# Changing a minibinder against a Vibrio AAA family ATPase

The target is an AAA family ATPase from Vibrio.

Target sequence: MSEKTHQTGKTVILVNGVPASGKSSVAHSIANHFNLTYLSIDTIKEPFMATVKDYNREINRELGKAAYNVIWDIIKQSPDNHTFVIDAWFGFQPREMLINYLNYSGVETIIELWNNISGLTAAQRYEDRIPYRSDKHPKHEYLPELVSLAERAKPMSIGDVIIVDQNQPIEMKTLFANVSSLLANPHKKRA

Starting binder: NSLENMESEFEKLVKKLKKLFKSVGDIDDEKDKEIRQMAVMLFFAMRRGDEEELEKMFEKINKIVKSFSEKDLKELKEYVKEFQKKVNN

Modelled complex:
């Protein structure tokens, strides 16, 4: 494709799901397979968690907000026609808030990978990882909230949506093919 | 499959907890939510074999039900014991 035919906007693959839904594994696989820039709230927060004095729950929340803004500022500053994989729980916000960030950053094409997971499966996965997470993360006391969240969570549905069933082993070849098809011919962009 | 088995076992636990709490009073939407939150905590404590958490949960339940549901509380404790035998075998 010649430089003179490039699209004016950017593409994001929103790898969405509740905590412990398996979204990070999917996001890394997608980014590696398609050679795309990977961005996540956790990856940006982690260096600050290691160095900020008197770390507490309030600081953790503020760093999460800051990391989310950093993601969109990176995308805004990036070249046109670039594609990003964003690993986050996008459902913390109303749809209009996400639309505003997408417009701010110059995103034209949106593909959402919705990691669909039952509350009990999410809770089990979260619990299994407690010994390996920092003491700064909630432990088993979060499980009821996570179950409730997973049972009511829905995709943002702003662009094309691919459902990733996290209650079963994932057919990665099929997922790659579906993502590849949408990257080449997005339905919402053409509508 | 393993999710269906886990869901089945969880709902058995919820049913036993609701039976206990019906003897103390009506179960409106707020109480139902509280019981399901308690069920989640208890269910995963059972699965990981967390005896300290199980004892805390049983003490909490005992204070709420007092003596009104002694048979049902005994039944719940026996269910937890049998569940733990399966997990440890």
């Amino acid at each position: 494709m010649s430089e003179k035919t490039h699209q004016t906007g950017k593409t994001v693959i929103l790898v969405n799901g509740v905590p412990a839904s398996g979204k990070s594994s999917v996001a890394h696989s997608i980014a590696n397979h398609f050679n795309l820039t990977y961005l996540s709230i956790d990856t940006i927060k982690e260096p600050f968690m290691a160095t900020v004095k008197d770390y507490n729950r309030e600081i953790n929340r503020e760093l999460g907000k800051a990391a989310y803004n950093v993601i969109w500022d990176i995308i805004k500053q990036s070249p046109d026609n670039h594609t990003f994989v964003i690993d986050a729980w996008f459902g913390f916000q109303p749809r209009e808030m996400l639309i505003n960030y997408l417009n701010y950053s110059g995103v034209e094409t949106i593909i959402e990978l919705w990691n669909n997971i039952s509350g009990l499966t999410a809770a089990q996965r979260y619990e299994d990882r407690i010994p390996y997470r920092s003491d700064k993360h909630p432990k088993h006391e979060y499980l009821p909230e996570l179950v409730s969240l997973a049972e009511r969570a829905k995709p943002m549905s702003i662009g094309d949506v691919i459902i990733v069933d996290q209650n079963q082993p994932i057919e990665m070849k099929t997922l790659f093919a579906n993502v590849s098809s949408l990257l080449a011919n997005p339905h919402k962009k053409r509508a | 499959n393993s999710l269906e088995n886990m869901e089945s076992e969880f709902e058995k636990l919820v049913k036993k907890l609701k039976k206990l709490f019906k003897s103390v009073g009506d179960i409106d939407d707020e109480k139902d939510k509280e019981i399901r939150q308690m069920a989640v905590m208890l269910f995963f404590a059972m699965r990981r074999g967390d005896e300290e958490e199980l004892e805390k949960m049983f003490e909490k339940i005992n204070k709420i039900v007092k003596s009104f549901s002694e048979k049902d509380l005994k039944e719940l404790k026996e269910y937890v014991k049998e569940f733990q035998k399966k997990v440890n075998n």

All structures here are computer models, and every effect on binding is predicted from them rather than measured.

## Binder helices 1, 2 and 4

Is Q84L worth making in the template, the best design so far?

Prediction: Not for binding; no change is expected. Binder position 84, in helix 4, has no lasting contact with the target as either polar Gln or hydrophobic Leu. The starting design remains the template.

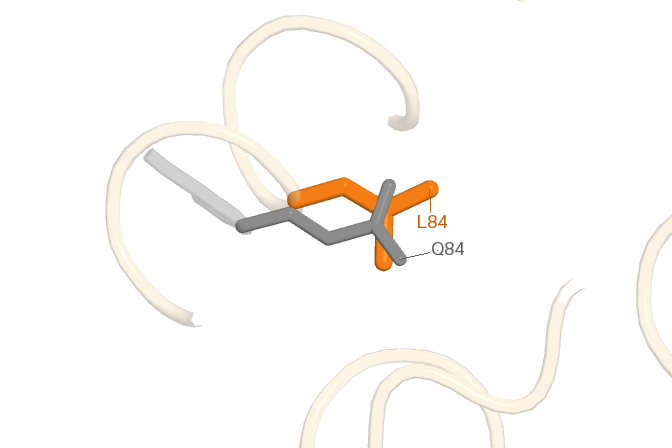
Q84L, with no target residue near enough to draw; close-ups show old side chains in gray, new ones in orange and target residues in blue. These views use one predicted model apiece and draw its polar contacts as dashes; the discussion ignores those that don't recur across predictions.

Should I expect E7L with R48N to boost binding?

Prediction: No, expect a steep decline. In the template, Glu7 in helix 1 rests against target Leu120, while Arg48 in helix 2 forms a salt bridge with target Glu127 and touches His140. The mutant cannot be placed reliably on the target. Short, neutral Asn cannot make a salt bridge, a plausible cause, though Leu7 may contribute.

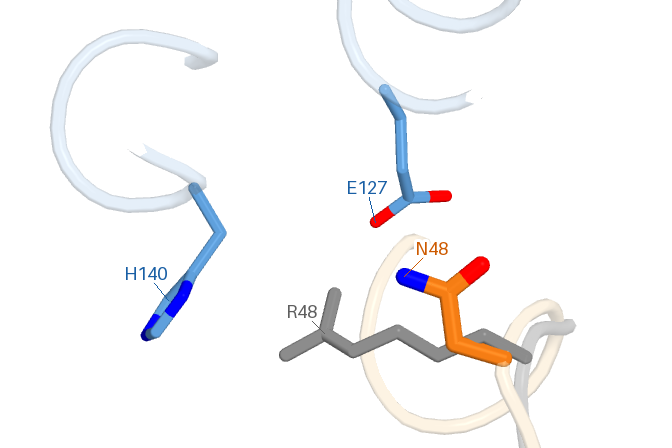
R48N laid onto the template's pose, with target Glu127 and His140.

Does F10W with R48E make binding stronger or weaker?

Prediction: Much weaker. The template's Phe10, in helix 1, lies against target Leu120, and Trp is bulkier. Glu48 would bring a negative charge toward target Glu127, where Arg48 offers a positive one. Repulsion is a reasonable guess, but the model finds no trustworthy pose and the two effects cannot be separated.

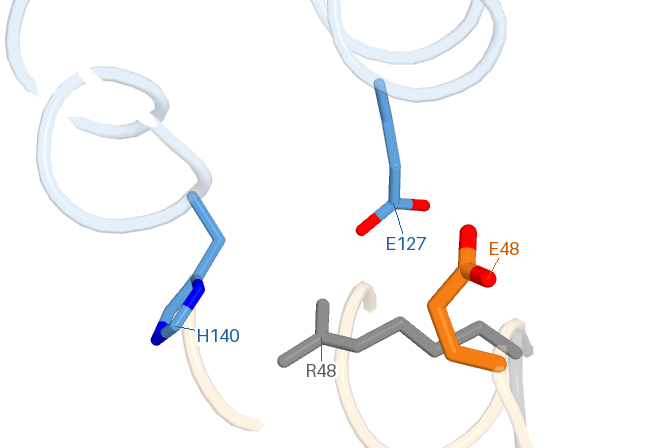
R48E overlaid on the template's pose, beside target Glu127 and His140.

Does the mutant with E7D and F10H gain or lose affinity relative to the template?

Prediction: It loses affinity. Both original binder residues touch target Leu120. The shorter Asp7 only grazes it, while His10 keeps the contact with a smaller, more polar ring. Either change could leave this hydrophobic side chain less well covered.

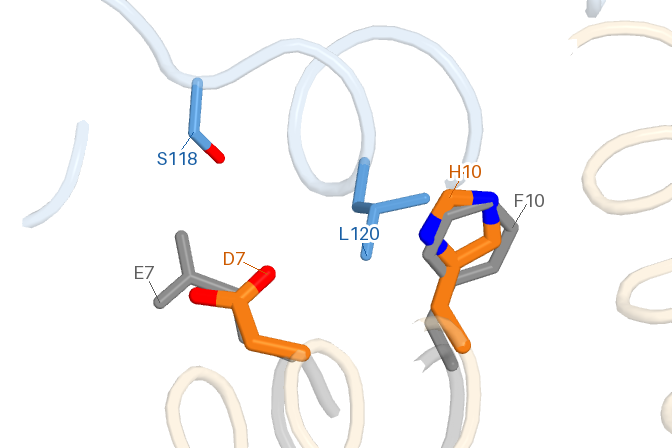
E7D and F10H, with target Ser118 and Leu120.

What about M41Y for the binder: is it worth it?

Prediction: Probably not; binding is expected to fall. Met41, in helix 2, lies along target His140, Glu141 and Pro144, whereas Tyr41 retains only Pro144. A flexible Met seems to follow this surface better than a rigid ring can.

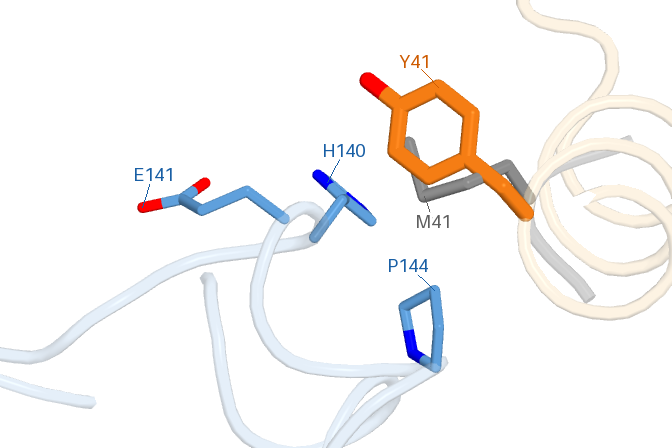
M41Y, with target His140, Glu141 and Pro144.

Is R48H likely to improve binding?

Prediction: No, a large drop is likely. Binder Arg48's contacts with target Glu127 and His140 give way to a model with no dependable pose. His is shorter than Arg and mostly uncharged at neutral pH. With nothing else changed, this mutant shows that position 48 matters on its own, probably through both reach and positive charge.

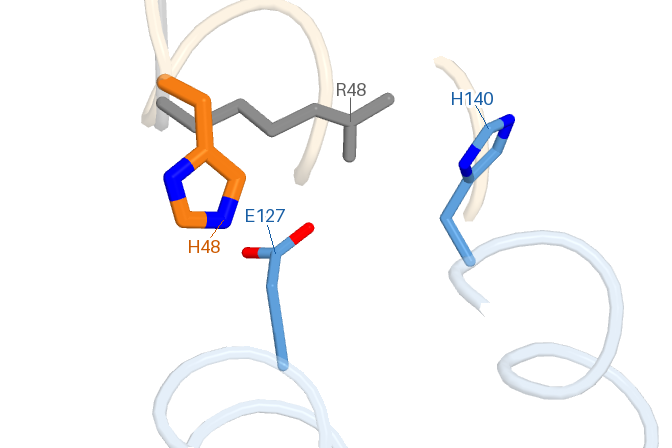
R48H superimposed on the template's pose, with target Glu127 and His140.

## The binder's framework and contact face

Which word fits the K66G mutant's binding, stronger or weaker?

Prediction: Stronger. Binder position 66 sits in a loop, and neither Lys nor Gly there holds a contact with the target, so the contacts do not explain the gain. Gly allows backbone angles that other residues disfavor, which might help the loop settle. K66G joins the template.

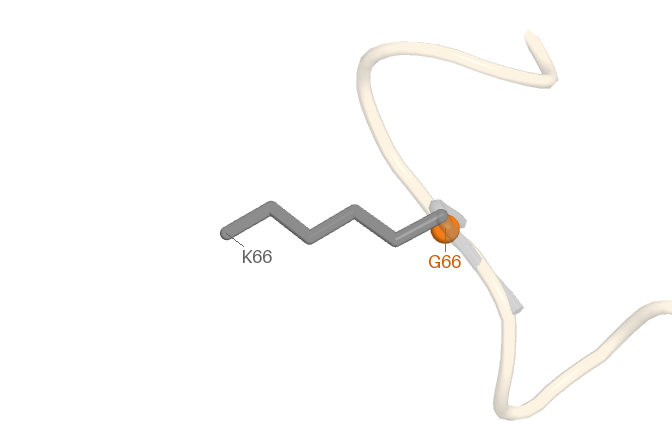
K66G, with no target residue close enough to draw.

Compared with this new template, does L20I gain or lose affinity?

Prediction: Neither; affinity is about the same. Leu20 belongs to binder helix 1 but does not engage the target, nor does Ile, which has the same size and similar hydrophobicity. The template keeps Leu.

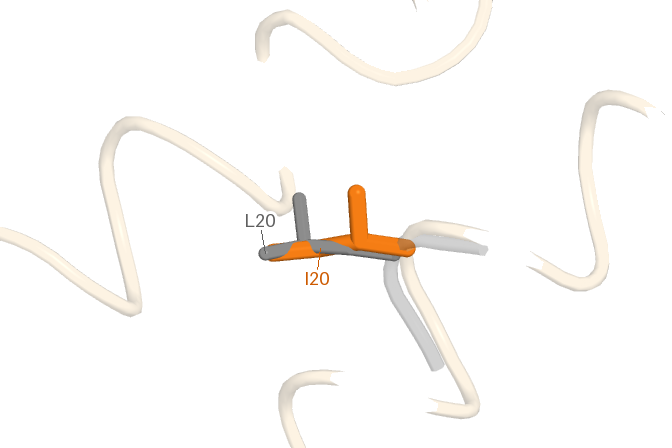
L20I, with no target residue in drawing range.

Would K60E be worth adding to the binder?

Prediction: Not for binding, which should stay level. This change reverses a charge in helix 3, but neither Lys60 nor Glu60 has a steady partner on the target. It is not carried forward.

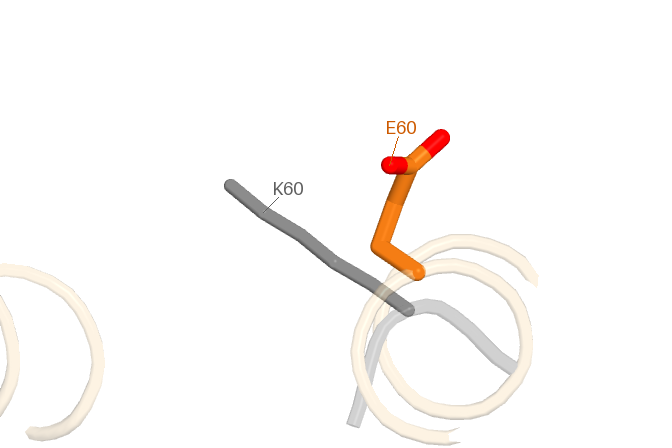
K60E, without any target residue near enough to show.

Can I expect a boost from V40A with M41F?

Prediction: No, expect a decline. In binder helix 2, Val40 touches target Leu143, Pro144 and Val147, and the smaller Ala lets go of Leu143. Phe41, like Tyr41 earlier, keeps Pro144 but loses His140 and Glu141. Binder Phe44 also parts from target Glu127.

New contacts do appear: binder Arg36 forms a salt bridge with target Glu151, Gln37 meets target Ser148, and Phe43 meets target Leu120. They apparently fail to make up for the lost packing, and neither change can be blamed alone.

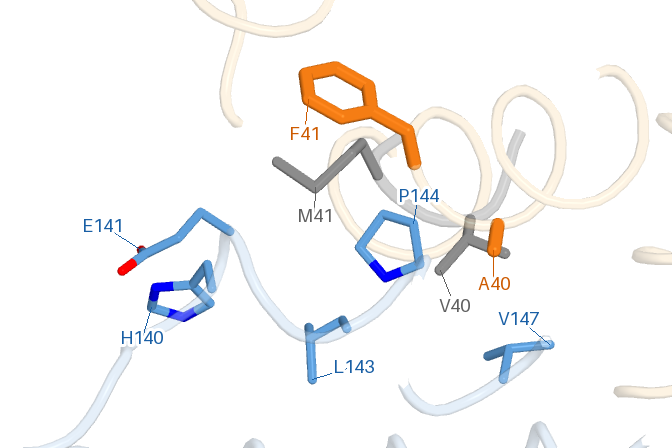
V40A and M41F, with target His140, Glu141, Leu143, Pro144 and Val147.

Stronger or weaker: how does the mutant with E7V and R48I bind?

Prediction: Far weaker. Branched hydrophobic residues replace binder Glu7, which touches target Leu120, and Arg48, which meets target Glu127 and His140. No convincing pose emerges. Val7's share is unknown, but Ile cannot pair with a carboxylate, and the result matches the other replacements of Arg48.

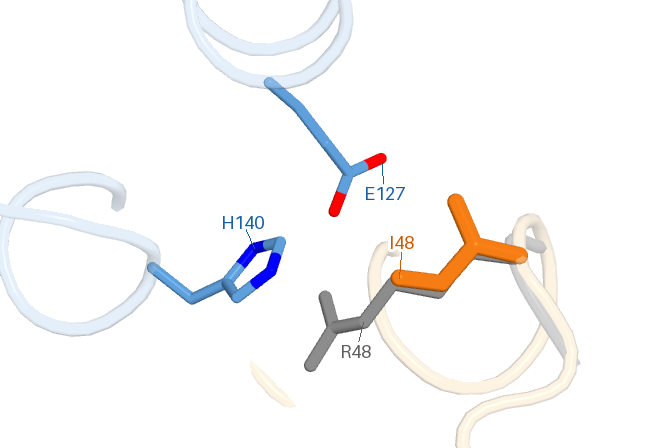
R48I placed on the template's pose, with target Glu127 and His140.

Does N62K gain or lose affinity against the template?

Prediction: Neither; affinity is essentially conserved. The change adds a positive charge to binder helix 3, at a position with no persistent target contact before or after. Asn62 stays.

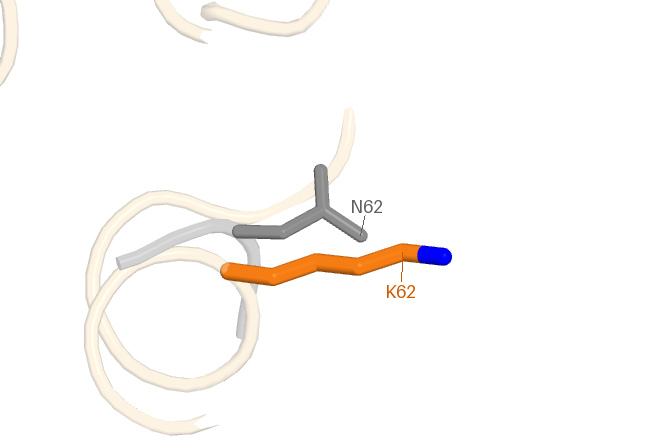
N62K, with no target residue close enough to appear.

## The helix 1 patch, position 37 and helix 4

Is F10L a worthwhile change?

Prediction: Probably not; binding is expected to weaken. Binder Leu10 still touches target Leu120, as Phe10 does, so the list of partners does not explain the loss. The broad Phe ring may cover Leu120 more fully or support neighboring binder side chains better. Hydrophobicity alone seems insufficient here.

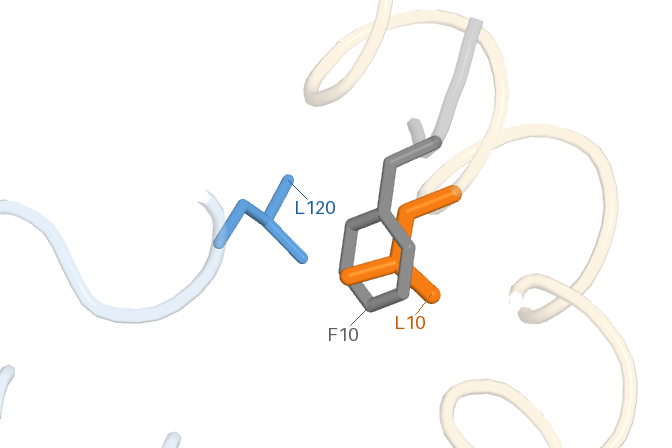
F10L, with target Leu120.

Should L3Q with Q37I strengthen binding?

Prediction: No, a decline is likely. The template's Leu3, early in helix 1, touches target Ser118 and Asn167, and Gln3 holds neither. In helix 2, Gln37 rests on target Pro144, whereas Ile37 meets Val147, Ser148 and Glu151.

The whole binder shifts. Its Met6 picks up target Gln124, its Glu30 forms a salt bridge with target Arg152, and its Val40 reaches target Gly119. However, Val40 leaves target Leu143 and Pro144, and binder Met41 leaves His140. The new position seems a poorer fit, and either change could be driving the move.

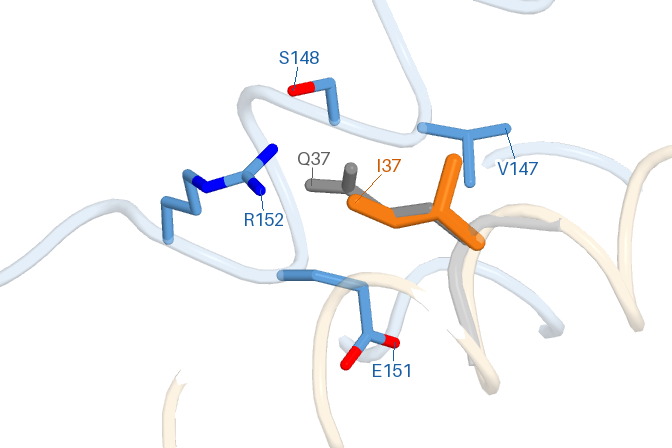
Q37I, with the old binder laid onto the new pose and target Val147, Ser148, Glu151 and Arg152 drawn.

Is binding stronger or weaker with Q37D and F68A?

Prediction: Stronger. Binder Asp37 sits against target Pro144 just as Gln37 does, now with a shorter, charged side chain. Position 68, in helix 4, makes no stable target contact as Phe or Ala. The contacts offer no explanation, and the credit belongs to the pair. Both changes enter the template.

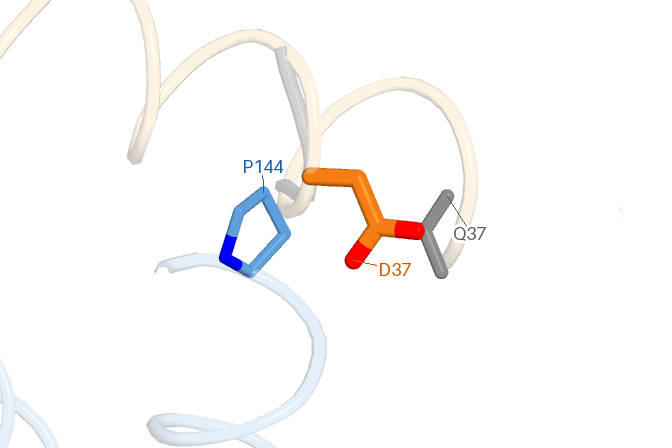
Q37D, with target Pro144.

Does the mutant with K74E and V80A gain or lose affinity relative to the updated template?

Prediction: Neither; affinity stays about equal. Both positions lie in binder helix 4, without steady target contacts in either form. Elsewhere, binder Arg47 loses its hydrogen bond to target Gln124 but still touches it, hinting that this bond is not essential. The template is unchanged.

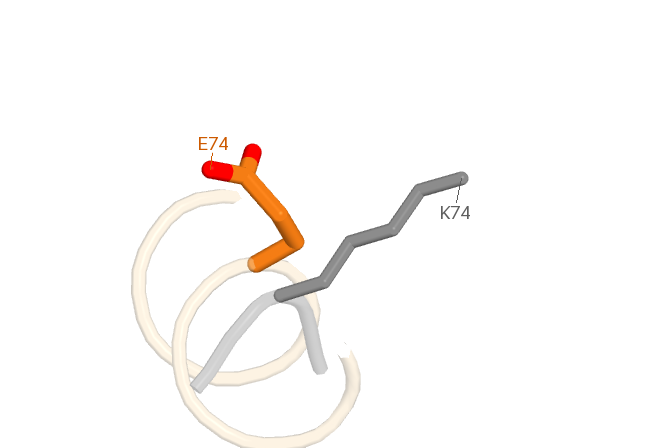
K74E, with no target residue near enough to include.

## Around binder position 44

How about F44Y with R47V: is it worth it?

Prediction: Probably not; binding is expected to fall sharply. Phe44, in helix 2, nestles among target Leu120, Ala123, Gln124, Glu127 and Leu143, while Arg47 hydrogen-bonds to Gln124. The mutant yields no reliable pose. Tyr adds a hydroxyl that may find neither room nor a partner, and Val lacks Arg's reach and hydrogen-bonding groups. Either or both could be responsible.

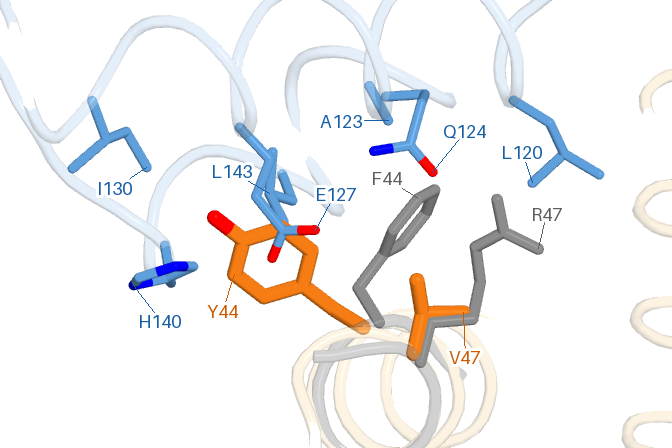
F44Y and R47V laid onto the template's pose, with target Leu120, Ala123, Gln124, Glu127, Ile130, His140 and Leu143.

Should I expect better binding from M6Y with F44R?

Prediction: No, expect a large decline. Binder Met6, in helix 1, touches target Leu120, as does Phe44. With Tyr6 and Arg44, the binder's placement is too uncertain to assign contacts. Arg might seem a match for target Glu127, but it would put a charge among Leu120, Ala123 and Leu143, which is usually costly. The stiffer, bulkier Tyr6 could also contribute.

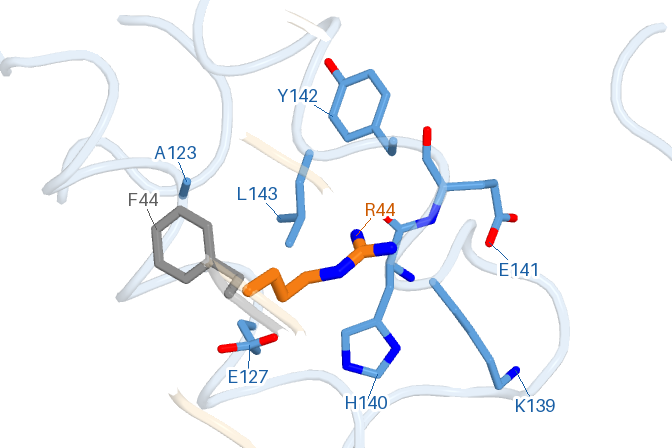
F44R overlaid on the template's pose, with target Ala123, Glu127, Lys139, His140, Glu141, Tyr142 and Leu143.

## The interface as a whole

The best design carries Q37D, K66G and F68A. It is predicted to bind far better than the starting design, with a confidently modelled interface.

Best design: NSLENMESEFEKLVKKLKKLFKSVGDIDDEKDKEIRDMAVMLFFAMRRGDEEELEKMFEKINKIVGSASEKDLKELKEYVKEFQKKVNN

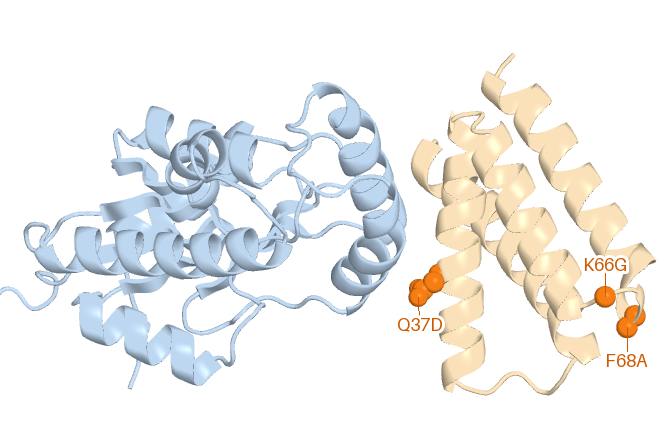
The final complex, with the target in pale blue, the binder in pale orange and side chains that differ from the start as orange spheres.

The predictions favor a binder whose helix 2 carries most of the interface. Position 48 wants a long, positive Arg facing target Glu127 and His140; every mutant with Asn, Glu, His or Ile there fares much worse. Position 44 appears to want Phe, nonpolar and broad, between target Leu120 and Leu143, although its replacements come only in pairs. Flexible Met suits position 41, where aromatic rings lose target His140 and Glu141. With less direct evidence, the models support Val40 against target Leu143, Pro144 and Val147, Arg47 beside target Gln124, and Asp37 at target Pro144.

On binder helix 1, the predictions favor covering target Leu120 with Phe10, flanked by Met6 and Glu7, and keeping Leu3 by target Ser118 and Asn167. Only Phe10 is tested alone there.

Away from the target, most changes are predicted to be neutral, but Gly66 is favored, as is Ala68 in combination with Asp37. The predictions argue against removing the charge at 48, putting polar groups at 44, shrinking the ring at 10, or trading the packing around target His140 and Leu143 for new salt bridges at the edge.